Nanobody variants against ribosomal protein bS6

The target was bS6, a protein of the small ribosomal subunit, from Thermaceae. The binder, a 117-residue nanobody, sat on a mostly helical patch of its surface. All structures and binding effects described here were computed, not measured.

Target sequence: MPQYDLNVILSPNLDPAQIALEKDQIQAALERYKASVKHLDEWGSRRLAYPIEKDREGYFLMYTVEMEKEAANPLEKELLLRDNVRRVMIVRERQEAKVSKRSQAQRV

Starting nanobody: QVQLQESGGGLVQAGGSLRLSCKASGIILSGLMTTWYRQAPGKERELVALIVPDGFGDTVDSVKGRFTISRDNVQNTVYLEMNNLKPEDTAVYYCNAYNMKTGEDYWGQGTQVTVSS

Backbone model:
Amino acid sequence: MPQYDLNVILSPNLDPAQIALEKDQIQAALERYKASVKHLDEWGSRRLAYPIEKDREGYFLMYTVEMEKEAANPLEKELLLRDNVRRVMIVRERQEAKVSKRSQAQRV
Amino acid sequence: QVQLQESGGGLVQAGGSLRLSCKASGIILSGLMTTWYRQAPGKERELVALIVPDGFGDTVDSVKGRFTISRDNVQNTVYLEMNNLKPEDTAVYYCNAYNMKTGEDYWGQGTQVTVSS
Repeated sequence: MPQYDLNVILSPNLDPAQIALEKDQIQAALERYKASVKHLDEWGSRRLAYPIEKDREGYFLMYTVEMEKEAANPLEKELLLRDNVRRVMIVRERQEAKVSKRSQAQRV
Repeated sequence: QVQLQESGGGLVQAGGSLRLSCKASGIILSGLMTTWYRQAPGKERELVALIVPDGFGDTVDSVKGRFTISRDNVQNTVYLEMNNLKPEDTAVYYCNAYNMKTGEDYWGQGTQVTVSS
């Protein structure tokens, strides 16, 4: 099953209980779309290169998940229902693909 | 061949209610994710509500408690029930259907909702 980077930027001024609530909601959404968390790297507060909705900072949650390609769209939609979720970015990891593609290109 | 048709929009006074319908033909909504979006003049389209095949439905926080999404599998129709409408809810409302197995999506043409103060 493919791996993806799921990067979530939350509102900058959440207290720990609010952050925990948002993480619980993210987990519920992941389960709904059959995405399993391989790793969460919680970066916390970071400056943004560009403002998002007047904010110059955000709270960064950096997930690595396994899920089907088609789960990315509905997962993003569900996460963005919440006001405190300011940005969602999903990018496929592609560690294995180079070796396999060269072997396939030799087909007669 | 796949068609989504929104209906139920119109002019309503603030505090009023409307029920929007998204009726599908050529595809079955009970197996799809259906999403309502809205777009006010000069603004970007924004998410309003979604419902998934298992029946989970939810709305954005800004309309929570006022809007409800539901699906009637017999009529092959998804509804957006909008209560306590505000002038800020004035927009063209669009439905989208997304197939989580194939990645295909479909859009309706939209229905106008106008809320007067």

The site comprised the target's helical residues R32, Y33, E70, A71, N73, P74, K77, E78 and L81, plus R82 and D83 in a loop. Nanobody positions are numbered sequentially along the chain. Each variant was made from, and compared with, the current lead, which at first was the starting nanobody.

With D58E applied, predicted binding to the target was maintained. The CDR2 aspartate lay against the target's L81, and the longer glutamate did the same. The extra carbon brought no new partner, and the mutation was not kept.

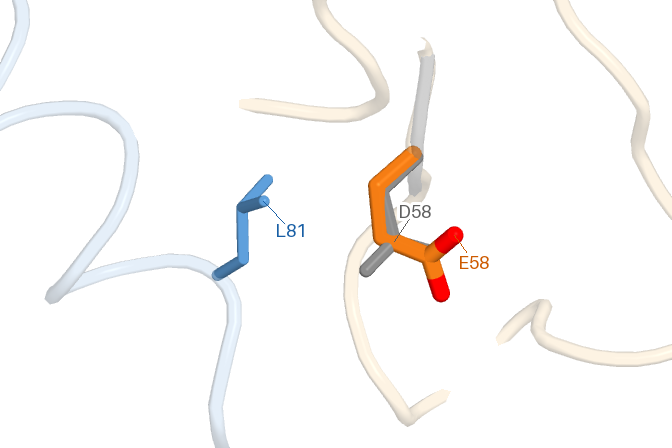
D58E beside target L81, with the old side chain in gray, the new one in orange and target residues in blue. Here and below, any dashes link polar atoms that lie close in one sampled model; a bond that most other predictions lack is treated as absent in the text.

Y98H made the modelled hold on the target far looser. This CDR3 tyrosine had hydrogen-bonded to the backbone of target E70 and rested on N73 and P74. The histidine variant could not be placed reliably, perhaps because the smaller ring could not both cover that surface and reach the backbone.

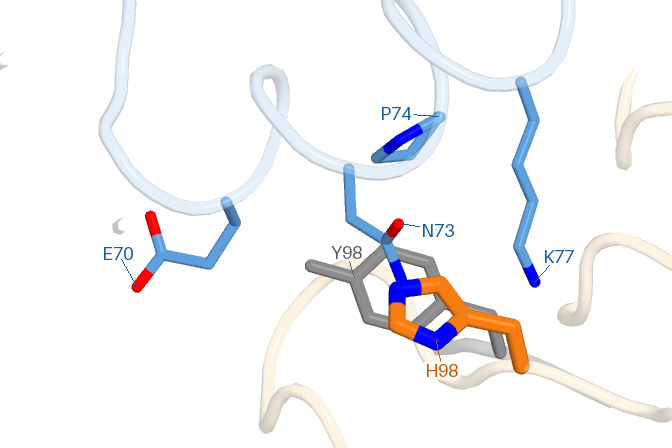
Y98H with target E70, N73, P74 and K77.

The F56Y variant was predicted to perform better than the current lead, and replaced it. Both rings at this CDR2 position lay against the target's R32 and E78. A hydroxyl plausibly suited these charged neighbors while preserving the aromatic packing, although no new hydrogen bond appeared.

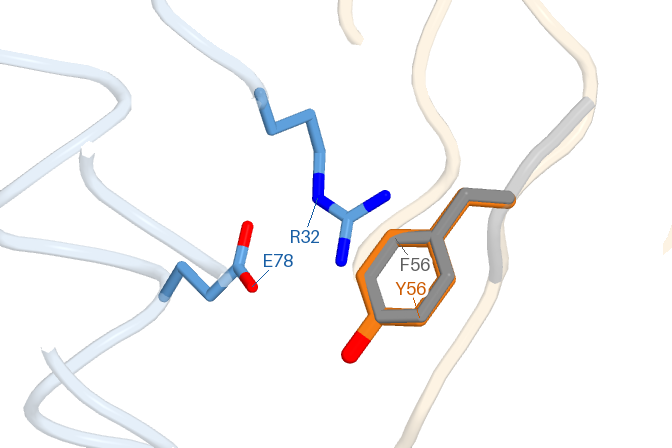
F56Y with target R32 and E78.

With Y98D, binding was expected to be greatly reduced. Aspartate formed a hydrogen bond to target N73 and a salt bridge with K77, but gave up tyrosine's packing and its bond to the E70 backbone. The new polar contacts apparently could not make up for the ring.

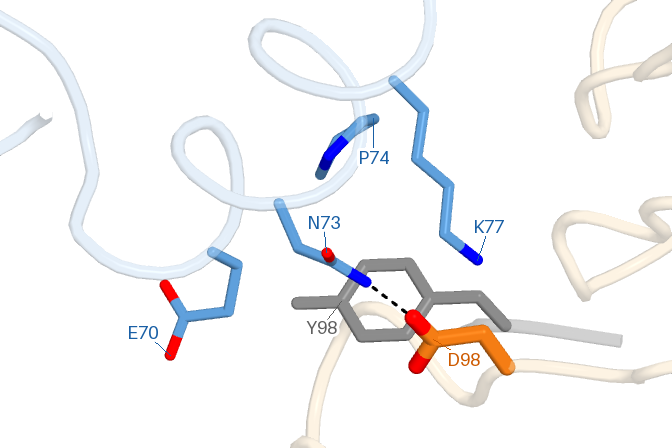
Y98D with target E70, N73, P74 and K77.

The computed effect of V52T was a looser hold. Threonine still met the target's Y33, as the CDR2 valine had, but binder Y56 lost contact with target E78. The two side chains are similar in shape, so the cost may have come from putting a hydroxyl in a spot suited to nonpolar packing.

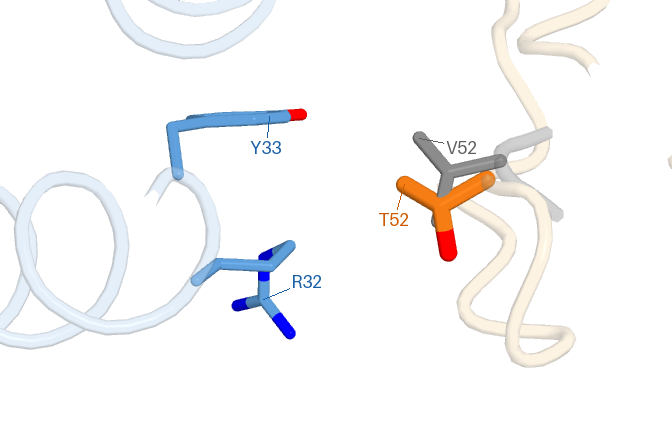
V52T with target R32 and Y33.

Y98W performed far worse than the current lead in the predictions. No dependable binding arrangement emerged to replace tyrosine's contacts with target E70, N73 and P74. Tryptophan is bulkier and carries its hydrogen-bond donor elsewhere, so an aromatic ring alone seemed insufficient.

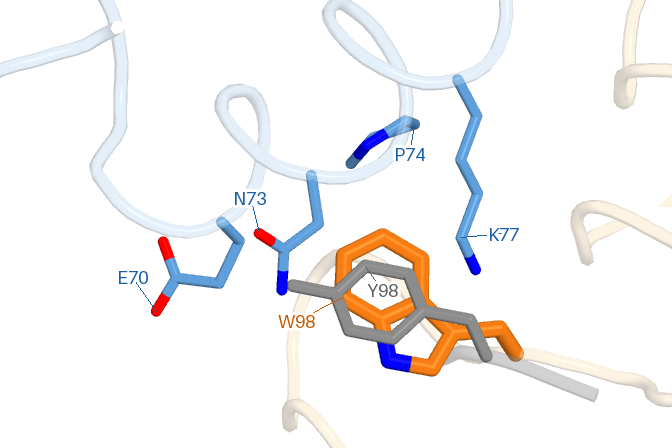
Y98W with target E70, N73, P74 and K77.

D54N sharply reduced predicted binding. Aspartate and asparagine at this CDR2 position both only grazed the target's R32, yet binder T35 and N96 lost their hydrogen bonds to target K77, and binder L47 came away from target L80. Removing a negative charge near arginine may have mattered, but the local contact did not explain these distant losses.

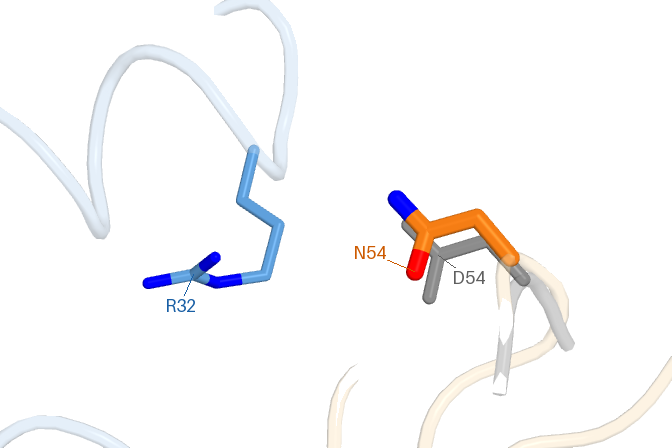
D54N beside target R32.

V52T/Y98D gave a much looser modelled hold. Binder T52 stayed against target Y33, while D98 again traded tyrosine's contacts for a hydrogen bond to N73 and a salt bridge with K77. Each mutation had been unfavorable alone, and combining them rescued neither.

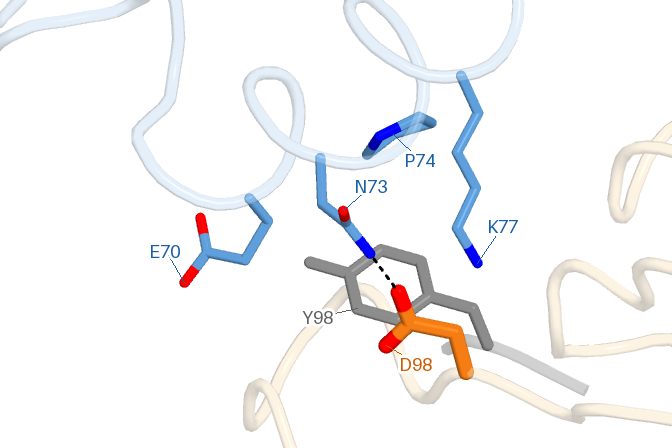
Y98D, from the double variant, with target E70, N73, P74 and K77.

The L50Y/N96S variant was predicted to fall far short of the current lead. L50 in CDR2 had nestled against target K77, E78 and L81, and N96 in CDR3 had hydrogen-bonded to K77. The variant had no reliable placement. Crowding by tyrosine or the shorter reach of serine could have been responsible, but the two were not separated.

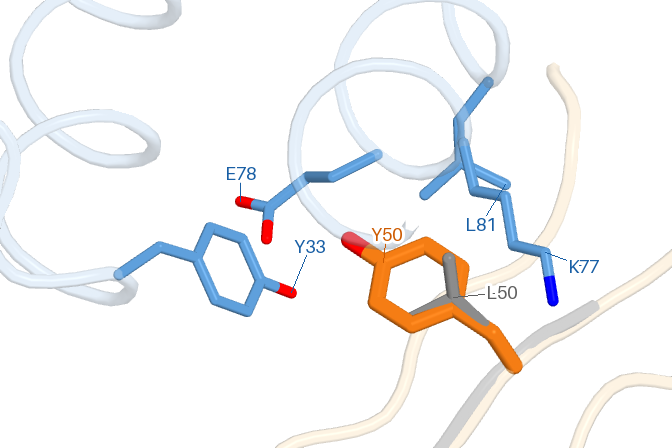
L50Y, overlaid on the earlier design's pose, with target Y33, K77, E78 and L81.

With D54L/T102V applied, binding was expected to drop steeply. The original residues sat at the rim, D54 brushing target R32 and the CDR3 residue T102 brushing target E70. Both became hydrophobic beside charged neighbors, a plausible mismatch, though the variant's position was too uncertain to confirm this or to single out either mutation.

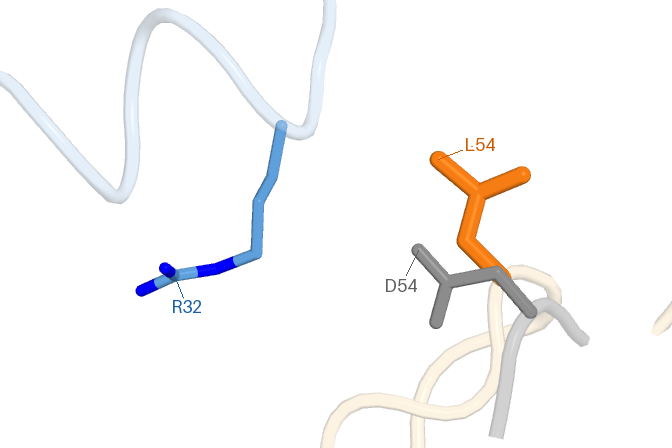
D54L beside target R32.

T35I/T102Y greatly loosened the computed hold. In CDR1, isoleucine touched target K77 but could not supply threonine's hydrogen bond, and Y102 found no lasting partner where threonine had skimmed E70. Binder N96 and Y98 also lost their hydrogen bonds to K77 and the E70 backbone, and L47 left target L80. The disruption was broad and could not be assigned to one mutation.

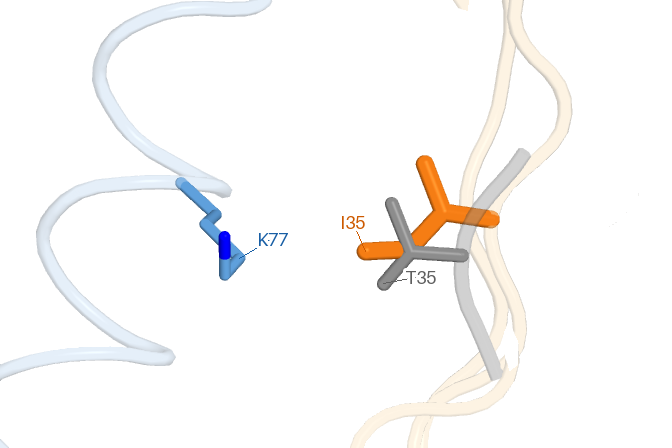
T35I beside target K77.

The M33V variant was predicted to outperform the current lead and took its place, with F56Y retained. Methionine and valine at this CDR1 position both rested on the target's P74. A compact, less flexible side chain may have fitted the proline ring at lower cost, but the contacts themselves showed no reason for the gain.

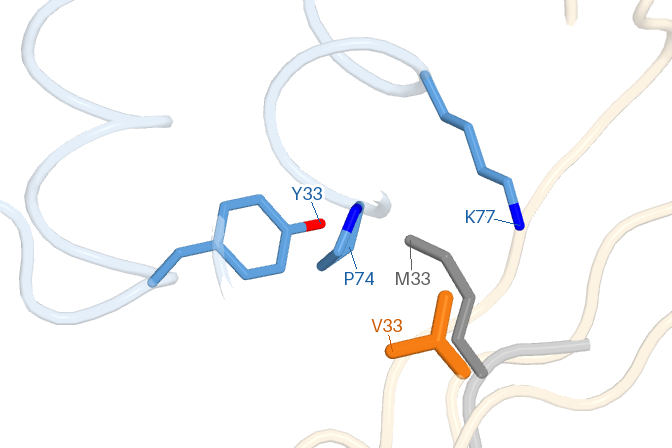
M33V with target Y33, P74 and K77.

With Y98I, predicted binding was much reduced. Isoleucine lay against target K77 instead of E70, N73 and P74, and the backbone hydrogen bond disappeared. K77 also exchanged its hydrogen bond with binder T35 for one with binder Y37. Hydrophobic bulk did not seem to substitute for tyrosine's shape and hydroxyl.

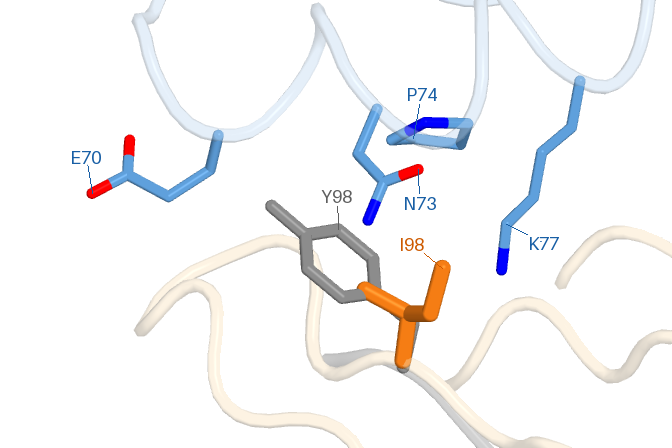
Y98I with target E70, N73, P74 and K77.

The modelled effect of G103K was a far looser hold. The CDR3 glycine had made only glancing contact with target E70. Although lysine could in principle pair with that glutamate, no convincing complex resulted. The loop may have needed glycine's small size or backbone freedom.

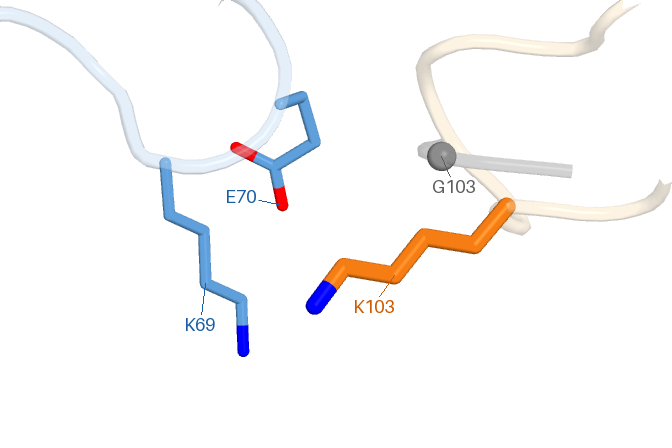
G103K with target K69 and E70.

Y56I fared far worse than the current lead in the predictions. Tyrosine had spanned target R32 and E78, whereas isoleucine scarcely reached R32, and binder L50 lost its packing on E78 and L81. Since phenylalanine had also spanned both residues, a broad, flat ring was probably what this position needed.

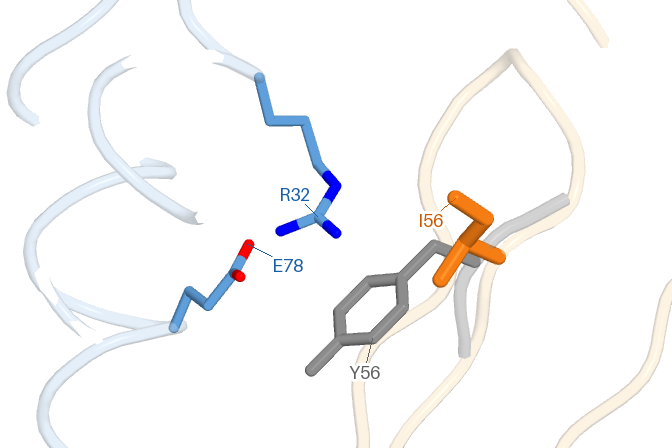
Y56I with target R32 and E78.

With Y98G applied, binding was expected to be severely reduced. Glycine removed the entire side chain that had engaged target E70, N73 and P74, and the nanobody could no longer be placed with confidence. This fitted the view of tyrosine as an anchor.

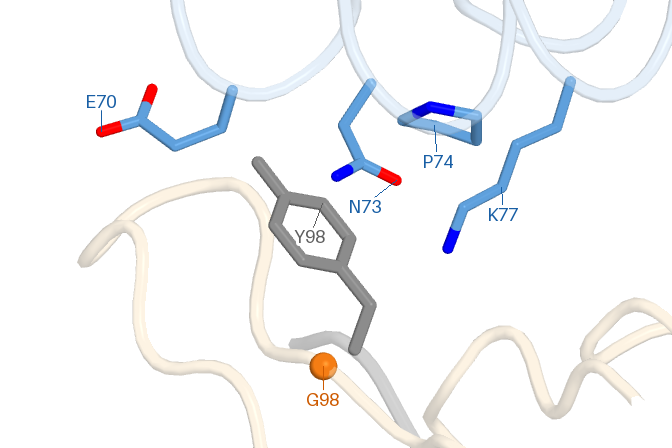
Y98G, overlaid on the earlier design's pose, with target E70, N73, P74 and K77.

L50F made the computed hold much looser. Leucine had fitted against the target's E78 and L81, while phenylalanine yielded no trustworthy arrangement. The space probably could not take a rigid aromatic ring, which would also be consistent with the L50Y/N96S result.

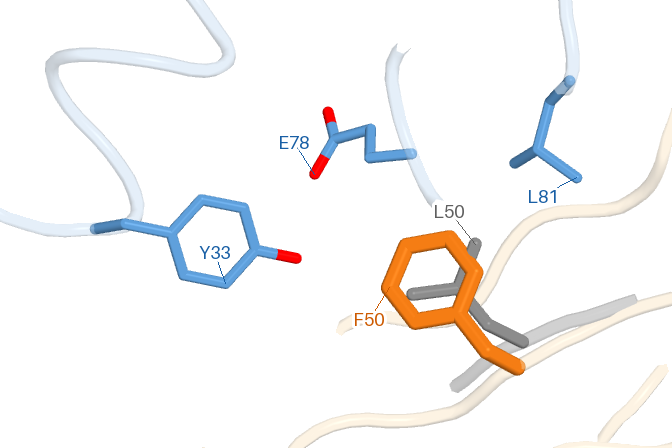
L50F with target Y33, E78 and L81.

The V52A/D105E variant was predicted to perform better than the current lead, and both mutations were kept. Alanine preserved valine's packing on target R32 and Y33. In CDR3, D105 had lacked a steady partner, but the longer glutamate formed a salt bridge with target K77. Binder D54 now lay against R32 and formed a salt bridge with it, while T35 lost its hydrogen bond to K77. The smaller alanine may have let CDR2 settle closer, but neither mutation was tested alone, so the gain belonged to the pair.

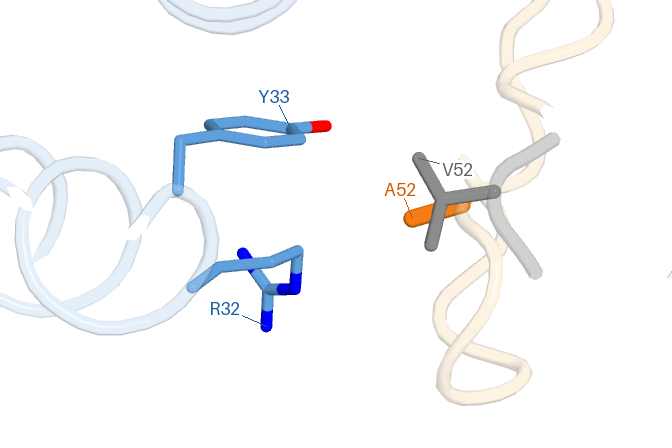
V52A with target R32 and Y33.

The best design overall was therefore M33V/V52A/F56Y/D105E. It was predicted to bind far better than the starting nanobody, and its interface was modelled with confidence.

Final nanobody: QVQLQESGGGLVQAGGSLRLSCKASGIILSGLVTTWYRQAPGKERELVALIAPDGYGDTVDSVKGRFTISRDNVQNTVYLEMNNLKPEDTAVYYCNAYNMKTGEEYWGQGTQVTVSS

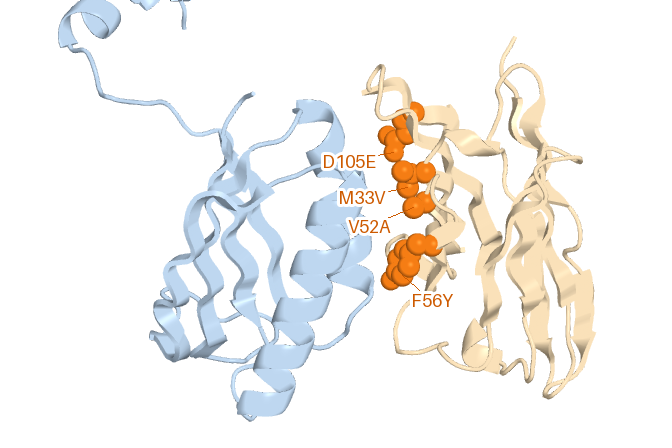
The final complex, with the target in pale blue, the binder in pale orange and side chains that differ from the start as orange spheres.

For this target, the predictions favored tyrosine at binder position 98, covering target E70, N73 and P74 and bonding to the E70 backbone; all five replacements did far worse. They favored an aromatic ring at 56 across target R32 and E78, preferably tyrosine, and compact nonpolar residues nearby: valine at 33, leucine at 50 and, alongside E105, alanine at 52. The target's positive charges were met by acidic binder residues, D54 at R32 and E105 at K77, with N96 also hydrogen-bonding to K77. Binder M100 on target Y33, A71 and P74, and framework L47, V60 and D61 around target L81, completed the interface but were never varied.

The predictions argued against aromatic bulk at binder position 50, threonine at 52, isoleucine at 56, loss of the charge at 54 and lysine in place of G103. A new salt bridge did not make up for losing Y98, and residues that hardly touched the target were not necessarily free to change.